# Editing an antibody against a DUF4242 protein

The starting design is an antibody Fv modelled against a DUF4242 domain-containing protein from Rhodohalobacter sp. SW132. All structures and binding effects described here come from computation, not from experiment.

Target sequence: MPIYLPLKQYSNKKVPQNPKIYVMPKFVIERDLPGIHALNERDKKAAALNSYRAAKEIGPEIHWIHSYISKDKSHCVYVADNIDLVRKHADHADAPITNIFEIDYVLEITSSEGA

Starting design: VH: QVQLTESGPGLVAPSQSLSITCTVSGFSLTAYNVHWVRQPPGKGLEWLVVIYMLGRTYYNSALKSRLSISKDNSKSQVFLKMNSLQTDDTAMYYCARMSGPEYWGQGTTLTVSS VL: DIELTQSPATLSVTPGDSVSLSCRASQSVEDYLHWYQQKSHESPRLLIKYASTRVSGIPSRFSGSGSGTDFTLSINSVETEDFGMYFCQQSIQLPRTFGGGTKLEIK

In silico complex, binder last:
Amino acid sequence: MPIYLPLKQYSNKKVPQNPKIYVMPKFVIERDLPGIHALNERDKKAAALNSYRAAKEIGPEIHWIHSYISKDKSHCVYVADNIDLVRKHADHADAPITNIFEIDYVLEITSSEGA
Amino acid sequence: QVQLTESGPGLVAPSQSLSITCTVSGFSLTAYNVHWVRQPPGKGLEWLVVIYMLGRTYYNSALKSRLSISKDNSKSQVFLKMNSLQTDDTAMYYCARMSGPEYWGQGTTLTVSS
Amino acid sequence: DIELTQSPATLSVTPGDSVSLSCRASQSVEDYLHWYQQKSHESPRLLIKYASTRVSGIPSRFSGSGSGTDFTLSINSVETEDFGMYFCQQSIQLPRTFGGGTKLEIK
């Protein structure tokens, strides 16, 4: 469920003659969560609600995008002004961090279009 | 409404074992972690352990050799066990949910005395 | 473990006074510092999270400030229901640790 976030640092009312477009950095939290793949539908909904609530407690400077769930791991994707907000999200969610890293870019089929 | 309730033996002799149950309602143990904290009479709070929604646990290292935590998701119960009790284990024992709105149980008193 | 040192140990005040309670950490906790109130025979009640964010329903006379190692809880115009114990707690690392508390008592 990818969602592009509004540009909060820049007004959408005016565009400077040589604008700098601010795009929020993207981050991934890797979590070791044995058994995560086997959550029933109720518990998946509760986990998603917990992640959403934690982001709302922090404010508009961070957004949970989605999470990839494998057998015993999750890779949770965020856009945020900085990595410290992503760490704070984990604290608000009372959730562990195994690894956290910033995404420089996403390579996909549409990346071959343009230029 | 979210509620946590501790129940335990009240009075225990030294060298025996403690078992305390935290019963929760208004939320699922598969969606929230549960923490245990104790408070000796007239003293401050000491964090003991957390059990995560999927069962992973982290213990206060000072007490790890004597503590164990488990839960039964279907019964909405979390169980704290402590072995080799001494008189300085006398305290109020709390379970708490520390994410989303924070909720604490009312606590249960443990007295370790001969 | 991160030690949290609270001072003073006791504050005796008259209702209407304004007070400040100090919490100092043995190492930086950034803003992962929270304040609790505990009245006699009650569970701790979270007042301030992340150094300065008041929890919903907490009166505006409570405010928090600080970052790193030095933190302050301020109560503007103390009311009779405010007496009790106040604890700081850090959540930057496990184990979570609490300060030893400040007793606020009414003269």
């Amino acid at each position: 469920m990818p969602i592009y976030l509004p540009l909060k640092q820049y007004s959408n009312k005016k565009v400077p003659q040589n604008p700098k477009i601010y795009v929020m950095p993207k981050f991934v939290i890797e979590r070791d969560l044995p058994g995560i793949h086997a959550l029933n539908e109720r518990d998946k909904k509760a986990a998603a609600l917990n992640s959403y609530r934690a982001a709302k407690e922090i404010g508009p400077e961070i957004h949970w995008i989605h999470s990839y769930i494998s057998k015993d791991k999750s890779h949770c994707v965020y856009v945020a002004d900085n990595i410290d907000l992503v760490r704070k999200h984990a604290d608000h969610a009372d959730a562990p961090i195994t690894n956290i890293f910033e995404i420089d870019y996403v390579l996909e089929i549409t990346s071959s279009e343009g230029a | 409404q979210v509620q946590l309730t501790e129940s335990g033996p009240g009075l225990v002799a030294p060298s025996q074992s403690l078992s305390i149950t935290c019963t929760v309602s208004g939320f699922s143990l598969t969606a929230y972690n549960v923490h245990w904290v104790r408070q000796p009479p007239g003293k401050g709070l000491e964090w003991l352990v957390v059990i995560y929604m999927l069962g992973r646990t982290y213990y206060n290292s000072a007490l790890k050799s004597r503590l164990s935590i488990s839960k039964d998701n279907s019964k909405s119960q979390v169980f704290l066990k402590m072995n080799s009790l001494q008189t300085d284990d006398t305290a109020m024992y709390y379970c708490a949910r520390m994410s989303g709105p924070e909720y604490w149980g009312q606590g249960t008193t443990l007295t370790v005395s001969s | 473990d991160i030690e949290l040192t609270q001072s003073p140990a006791t504050l005796s005040v008259t209702p209407g006074d304004s007070v400040s309670l100090s919490c100092r950490a043995s190492q930086s906790v950034e803003d992962y510092l929270h304040w609790y109130q505990q009245k006699s025979h009650e569970s701790p009640r979270l007042l301030i999270k992340y150094a300065s964010t008041r929890v919903s329903g907490i009166p505006s006379r409570f405010s928090g400030s600080g970052s790193g190692t030095d933190f302050t809880l301020s109560i503007n115009s103390v009311e009779t229901e405010d007496f009790g114990m106040y604890f700081c707690q850090q959540s930057i690392q496990l184990p979570r640790t609490f300060g030893g508390g400040t007793k606020l008592e009414i003269k």

Residues are numbered sequentially along each chain, not by an antibody scheme. The light chain lies against a target helix bearing K88, D91 and H92. The heavy chain meets another helix at target D43 and A46, a loop at L33 and I36, and a second loop at D94 and P96. Each step edits the baseline, meaning the best design so far.

## 1. Heavy-chain L54Y

Heavy-chain L54, in CDR-H2, rests against target L33 and I36. Replacing it with tyrosine gives a predicted loss. The variant cannot be placed reliably, so its contacts are unknown, but the larger ring may fit this aliphatic patch less well than leucine does.

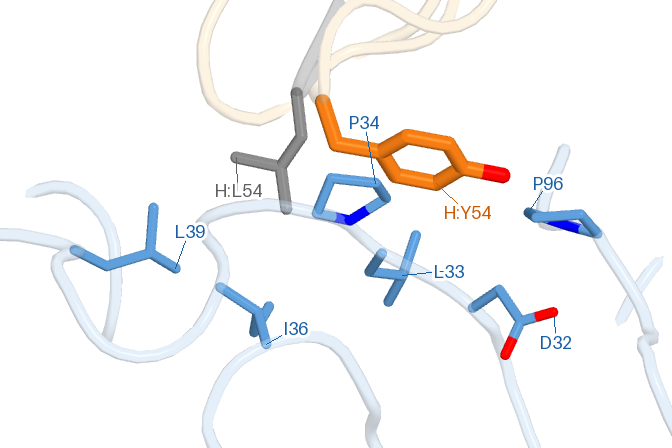
Heavy-chain L54Y is laid onto the baseline pose, with the old side chain gray, the new one orange and target residues, including L33 and I36, blue. Dashes in these pictures mark polar contacts in a single prediction; only those that persist from model to model count as bonds in the text.

## 2. Light-chain Y50L

In CDR-L2, light-chain Y50 lies against target K88, D91 and H92 and hydrogen-bonds to the latter two. With leucine here, predicted affinity falls. No dependable pose emerges, though leucine has no way to make those hydrogen bonds, which is a plausible cost.

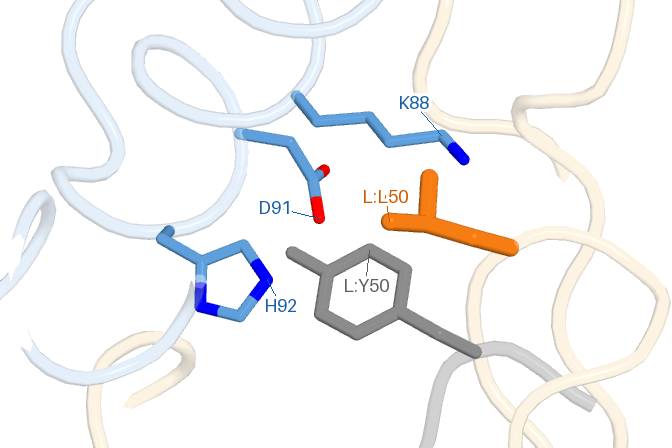
Light-chain Y50L is shown with target K88, D91 and H92.

## 3. Light-chain Y50N

This step swaps the same tyrosine, the partner of target D91 and H92, for a small, polar asparagine. The edit is predicted to be damaging. Its geometry is uncertain, but polarity alone seems insufficient: asparagine probably lacks the reach and packing surface of the ring.

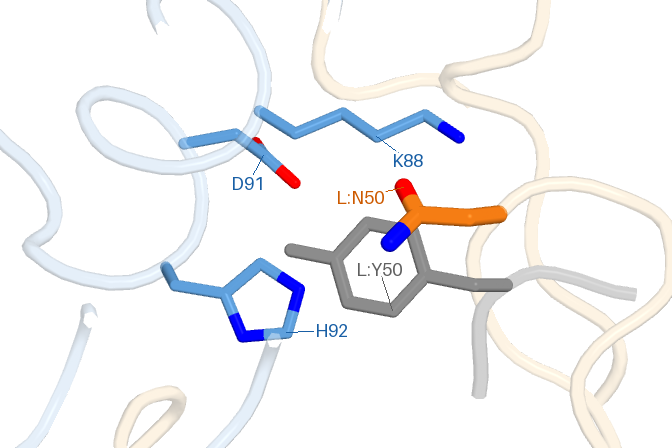
Light-chain Y50N appears beside target K88, D91 and H92.

## 4. Light-chain S91N

Light-chain S91, in CDR-L3, hydrogen-bonds to target D91. When it becomes asparagine, the modelled interface deteriorates. The pose is too uncertain to show why; perhaps the amide disturbs the serine's bond while offering no charge in return.

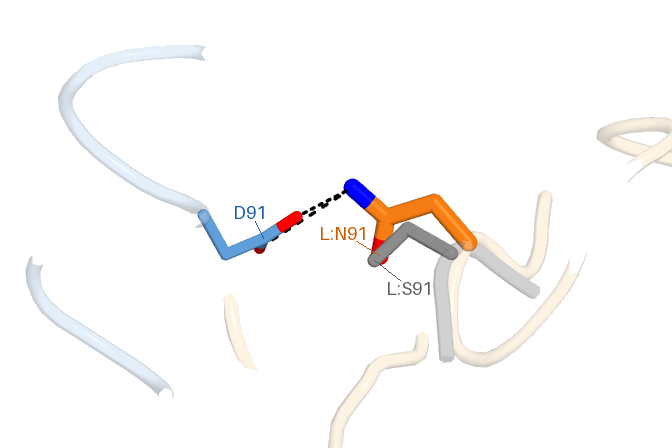
Light-chain S91N is drawn with target D91.

## 5. Heavy-chain Y52F, R56S and S99Y

These edits span CDR-H2 and CDR-H3. Heavy-chain Y52 touches target P96, heavy-chain R56 hydrogen-bonds to the backbone of target D32, and heavy-chain S99 sits against target D94. Together the edits produce a predicted loss. There is no trustworthy pose, and this step cannot assign the loss to any one of them.

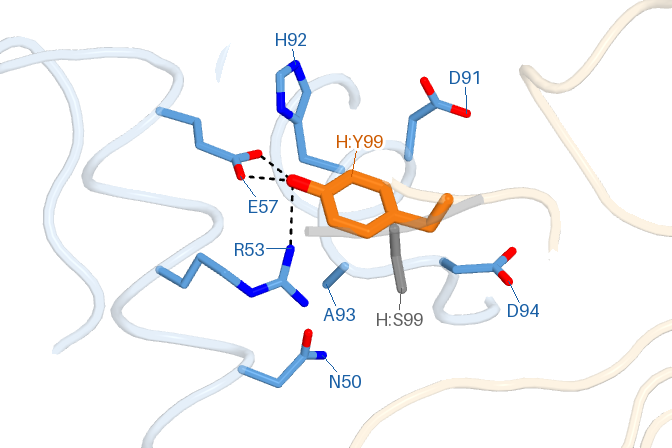
Heavy-chain S99Y is shown with target residues including H92, A93 and D94.

## 6. Light-chain D31W

Light-chain D31, in CDR-L1, forms a salt bridge with target K88. Predicted affinity falls when tryptophan takes its place. The new contacts are unresolved, but giving up a charge pair for a bulky neutral ring is a likely cause. The starting design remains the baseline.

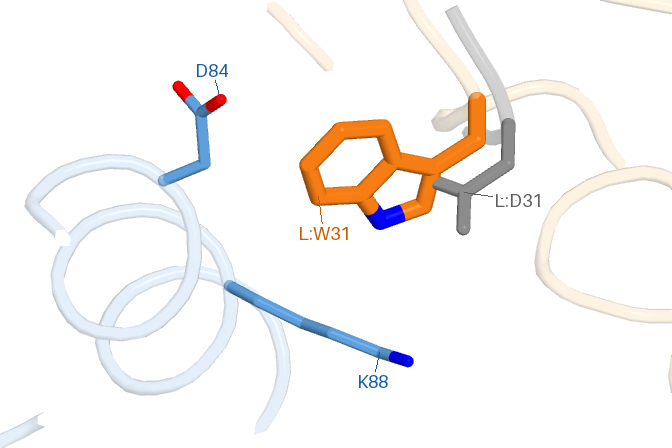
Light-chain D31W appears with target D84 and K88.

## 7. Light-chain S91R

The serine that hydrogen-bonds to target D91 now becomes arginine. This is a predicted gain, and the edit enters the baseline.

The arginine lies against target D91 and forms a salt bridge with it. Since neutral asparagine fares worse than serine, positive charge and reach probably make the difference. Elsewhere, heavy-chain S99 meets target A93, heavy-chain G100 makes a backbone-to-backbone hydrogen bond with target H92, and light-chain Y32 hydrogen-bonds to target D84.

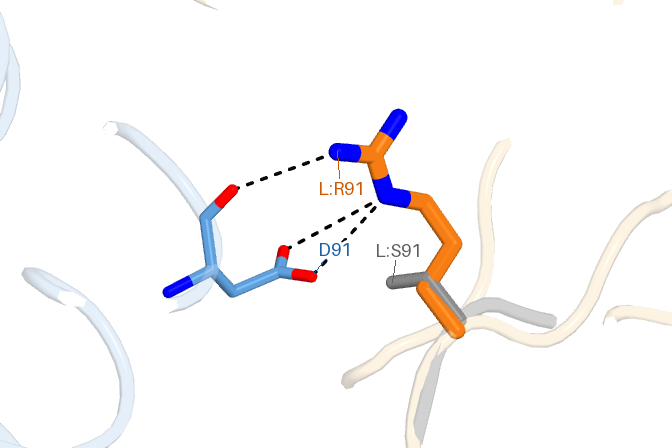
Light-chain S91R is shown beside target D91.

## 8. Heavy-chain G100Y

Heavy-chain G100, in CDR-H3, bonds to target H92 through its backbone and has no side chain. With tyrosine here, predicted affinity rises sharply, and the edit is carried forward.

The backbone bond survives, while the ring settles against target E57 and H92. It likely covers surface that glycine leaves bare. Other contacts shift too: heavy-chain A31, Y32 and L54 gain packing against target D43, N50 and G35, respectively. Heavy-chain T30 and S99 lose theirs against target D43 and D94, and light-chain R96 loses a salt bridge to target D91.

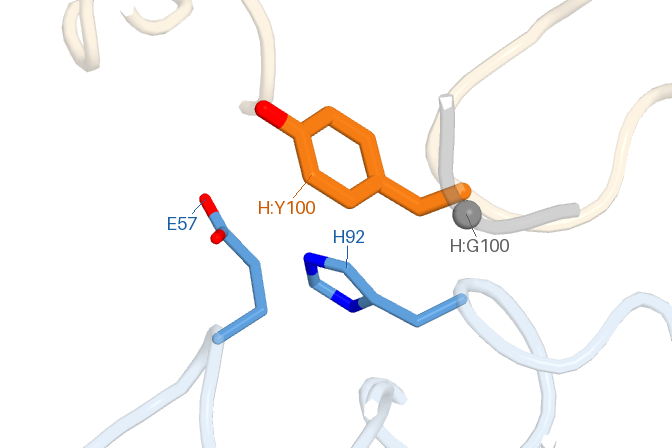
Heavy-chain G100Y is drawn with target E57 and H92.

## 9. Heavy-chain L54W

Heavy-chain L54 now nestles against target L33, G35 and I36. Changing it to tryptophan brings a large predicted loss, so leucine stays.

The indole still touches target L33 but trades G35 and I36 for P34 and P96. Among other losses, heavy-chain R56 gives up its bond to the backbone of target D32. Taken with step 1, this suggests that the loop suits a compact aliphatic side chain better than a large aromatic one.

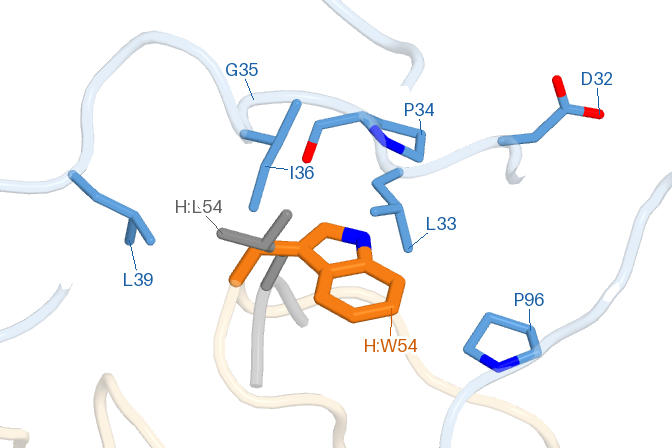
Heavy-chain L54W appears with target residues including L33, P34, G35, I36 and P96.

## 10. Heavy-chain S28A, M98Q and E102L

Heavy-chain S28, in CDR-H1, hydrogen-bonds to target D43. In CDR-H3, heavy-chain M98 only grazes target D94, and heavy-chain E102 has no lasting contact. The combination is predicted to be advantageous, and all three edits join the baseline.

The new side chains do little directly. The alanine brushes target R42 and D43, the glutamine skims target D91, H92 and D94, and the leucine finds no consistent partner. Heavy-chain T30 gains a hydrogen bond to target R42, and light-chain R96 moves its salt bridge from target D94 to D91. These shifts do not clearly explain the gain, and no single edit can take the credit.

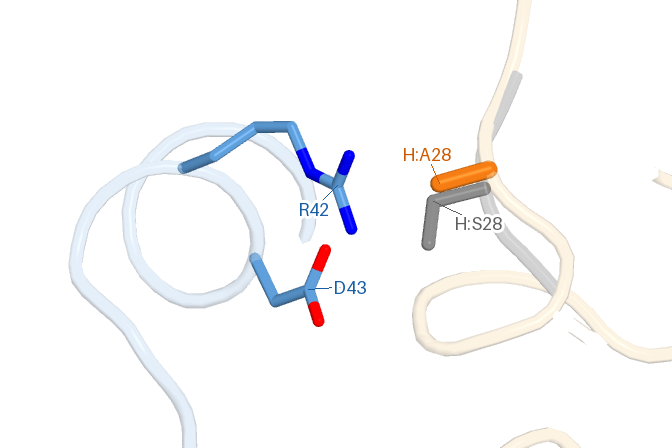
Heavy-chain S28A is shown with target R42 and D43.

## 11. Heavy-chain M53V

Heavy-chain M53, in CDR-H2, leans on target L39. The modelled interface deteriorates when it is shortened to valine, so methionine is retained. Valine keeps no stable contact with the target, probably because it cannot reach that leucine. Heavy-chain T30 also loses its bond to target R42, though it gains packing against D43.

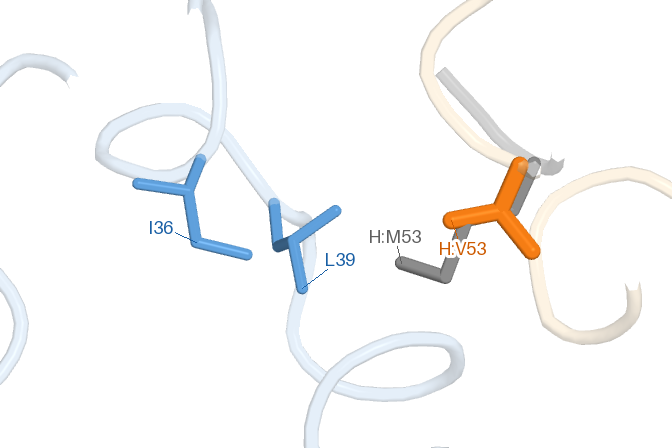
Heavy-chain M53V is drawn with target I36 and L39.

## 12. Heavy-chain Y52F

This edit from step 5 now comes alone, removing the hydroxyl from a tyrosine that only brushes target P96 in the current baseline. The result is a predicted loss, and the edit is dropped.

Phenylalanine actually makes fuller contact with target P96, so local packing does not explain the outcome. The cost may be indirect: despite some new contacts elsewhere, hydrogen bonds vanish between heavy-chain T30 and target R42 and between light-chain Y32 and target D84.

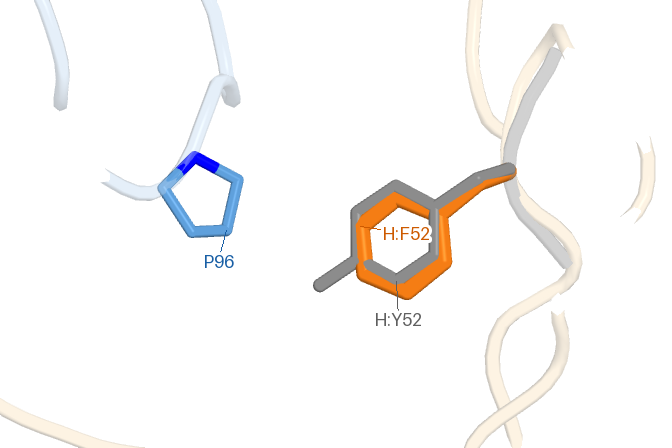
Heavy-chain Y52F appears beside target P96.

## 13. Light-chain Y50I

In this baseline, light-chain Y50 rests on target K88 and H92 and hydrogen-bonds to D91 and H92. Isoleucine is predicted to be severely damaging, and the baseline stands.

The packing partners remain, but both hydrogen bonds disappear. Changes reach the heavy chain, where T30, Y32 and M53 lose contacts with target R42, R53 and L39. Alongside the leucine and asparagine results, this suggests that the site needs a ring and a hydroxyl together.

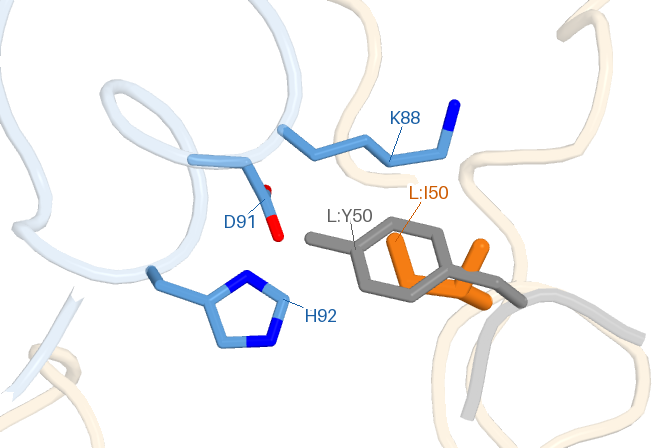
Light-chain Y50I is shown with target K88, D91 and H92.

## 14. Heavy-chain H35Y

Heavy-chain H35, in CDR-H1, touches target D94 and hydrogen-bonds to it. Tyrosine is predicted to be tolerated, with essentially no change, so the baseline keeps histidine. The new ring makes the same kinds of contact, and light-chain R96 regains its salt bridge to target D94. Either hydrogen-bonding ring apparently serves.

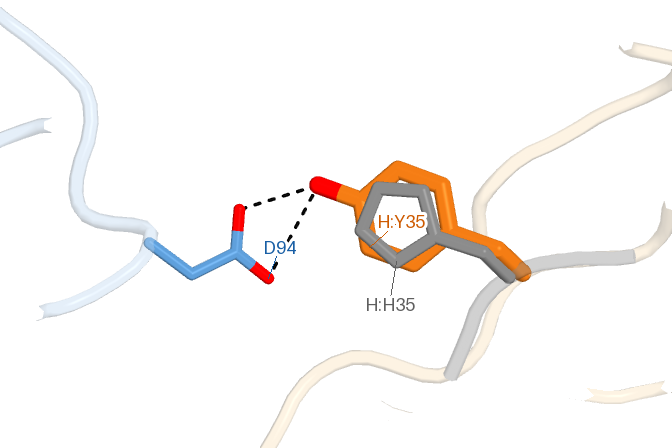
Heavy-chain H35Y is drawn with target D94.

## 15. Heavy-chain N33E

Heavy-chain N33, also in CDR-H1, sits against target D94 and hydrogen-bonds to both its side chain and its backbone. With glutamate here, predicted affinity falls steeply, and the edit is discarded. Glutamate still touches target D94 but makes neither bond. Replacing a hydrogen-bond donor with a negative charge next to an aspartate probably accounts for the loss.

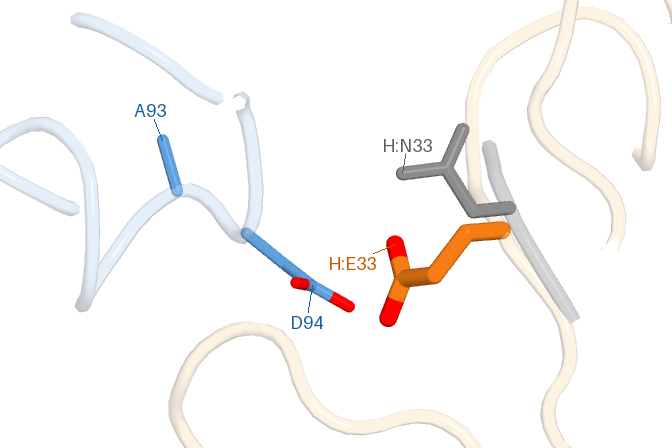
Heavy-chain N33E appears with target A93 and D94.

## The resulting design

The best design carries light-chain S91R and heavy-chain S28A, M98Q, G100Y and E102L, for a large predicted gain over the start.

Final design: VH: QVQLTESGPGLVAPSQSLSITCTVSGFALTAYNVHWVRQPPGKGLEWLVVIYMLGRTYYNSALKSRLSISKDNSKSQVFLKMNSLQTDDTAMYYCARQSYPLYWGQGTTLTVSS VL: DIELTQSPATLSVTPGDSVSLSCRASQSVEDYLHWYQQKSHESPRLLIKYASTRVSGIPSRFSGSGSGTDFTLSINSVETEDFGMYFCQQRIQLPRTFGGGTKLEIK

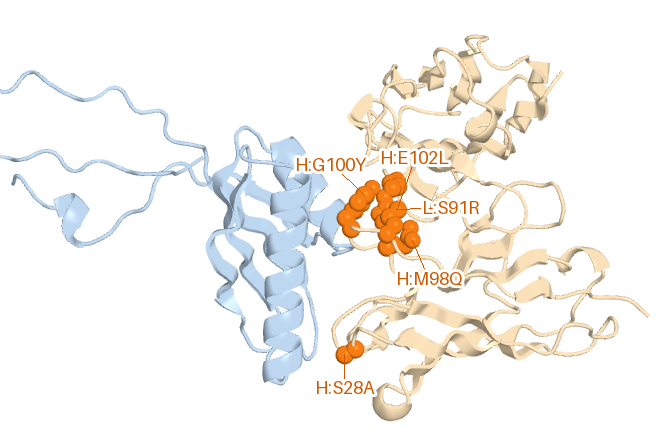
The final complex has the target in pale blue and the binder in pale orange, with side chains that differ from the start as orange spheres.

## What this target wants

Along the target helix bearing K88, D91 and H92, the predictions favor complementary charges and tyrosine rings. Light-chain D31 pairs with target K88, and light-chain R91 with target D91. Light-chain Y50 supplies both packing and hydrogen bonds, while heavy-chain Y100, the edit with the largest predicted gain, covers target E57 and H92.

At target D94, they favor hydrogen-bond donors: asparagine at heavy-chain position 33, and histidine or tyrosine at 35. The target's hydrophobic loop from L33 to L39 is best served, among the residues tried, by the long heavy-chain M53 and the compact L54. Heavy-chain A28, Q98 and L102 are supported only as a set.

The predictions argue against an acid facing target D94, large aromatics at heavy-chain position 54, shortening heavy-chain M53 and removing the hydroxyl of heavy-chain Y52. They also disfavor trading the charge of light-chain D31 or the hydrogen bonds of light-chain Y50 for hydrophobic surface alone.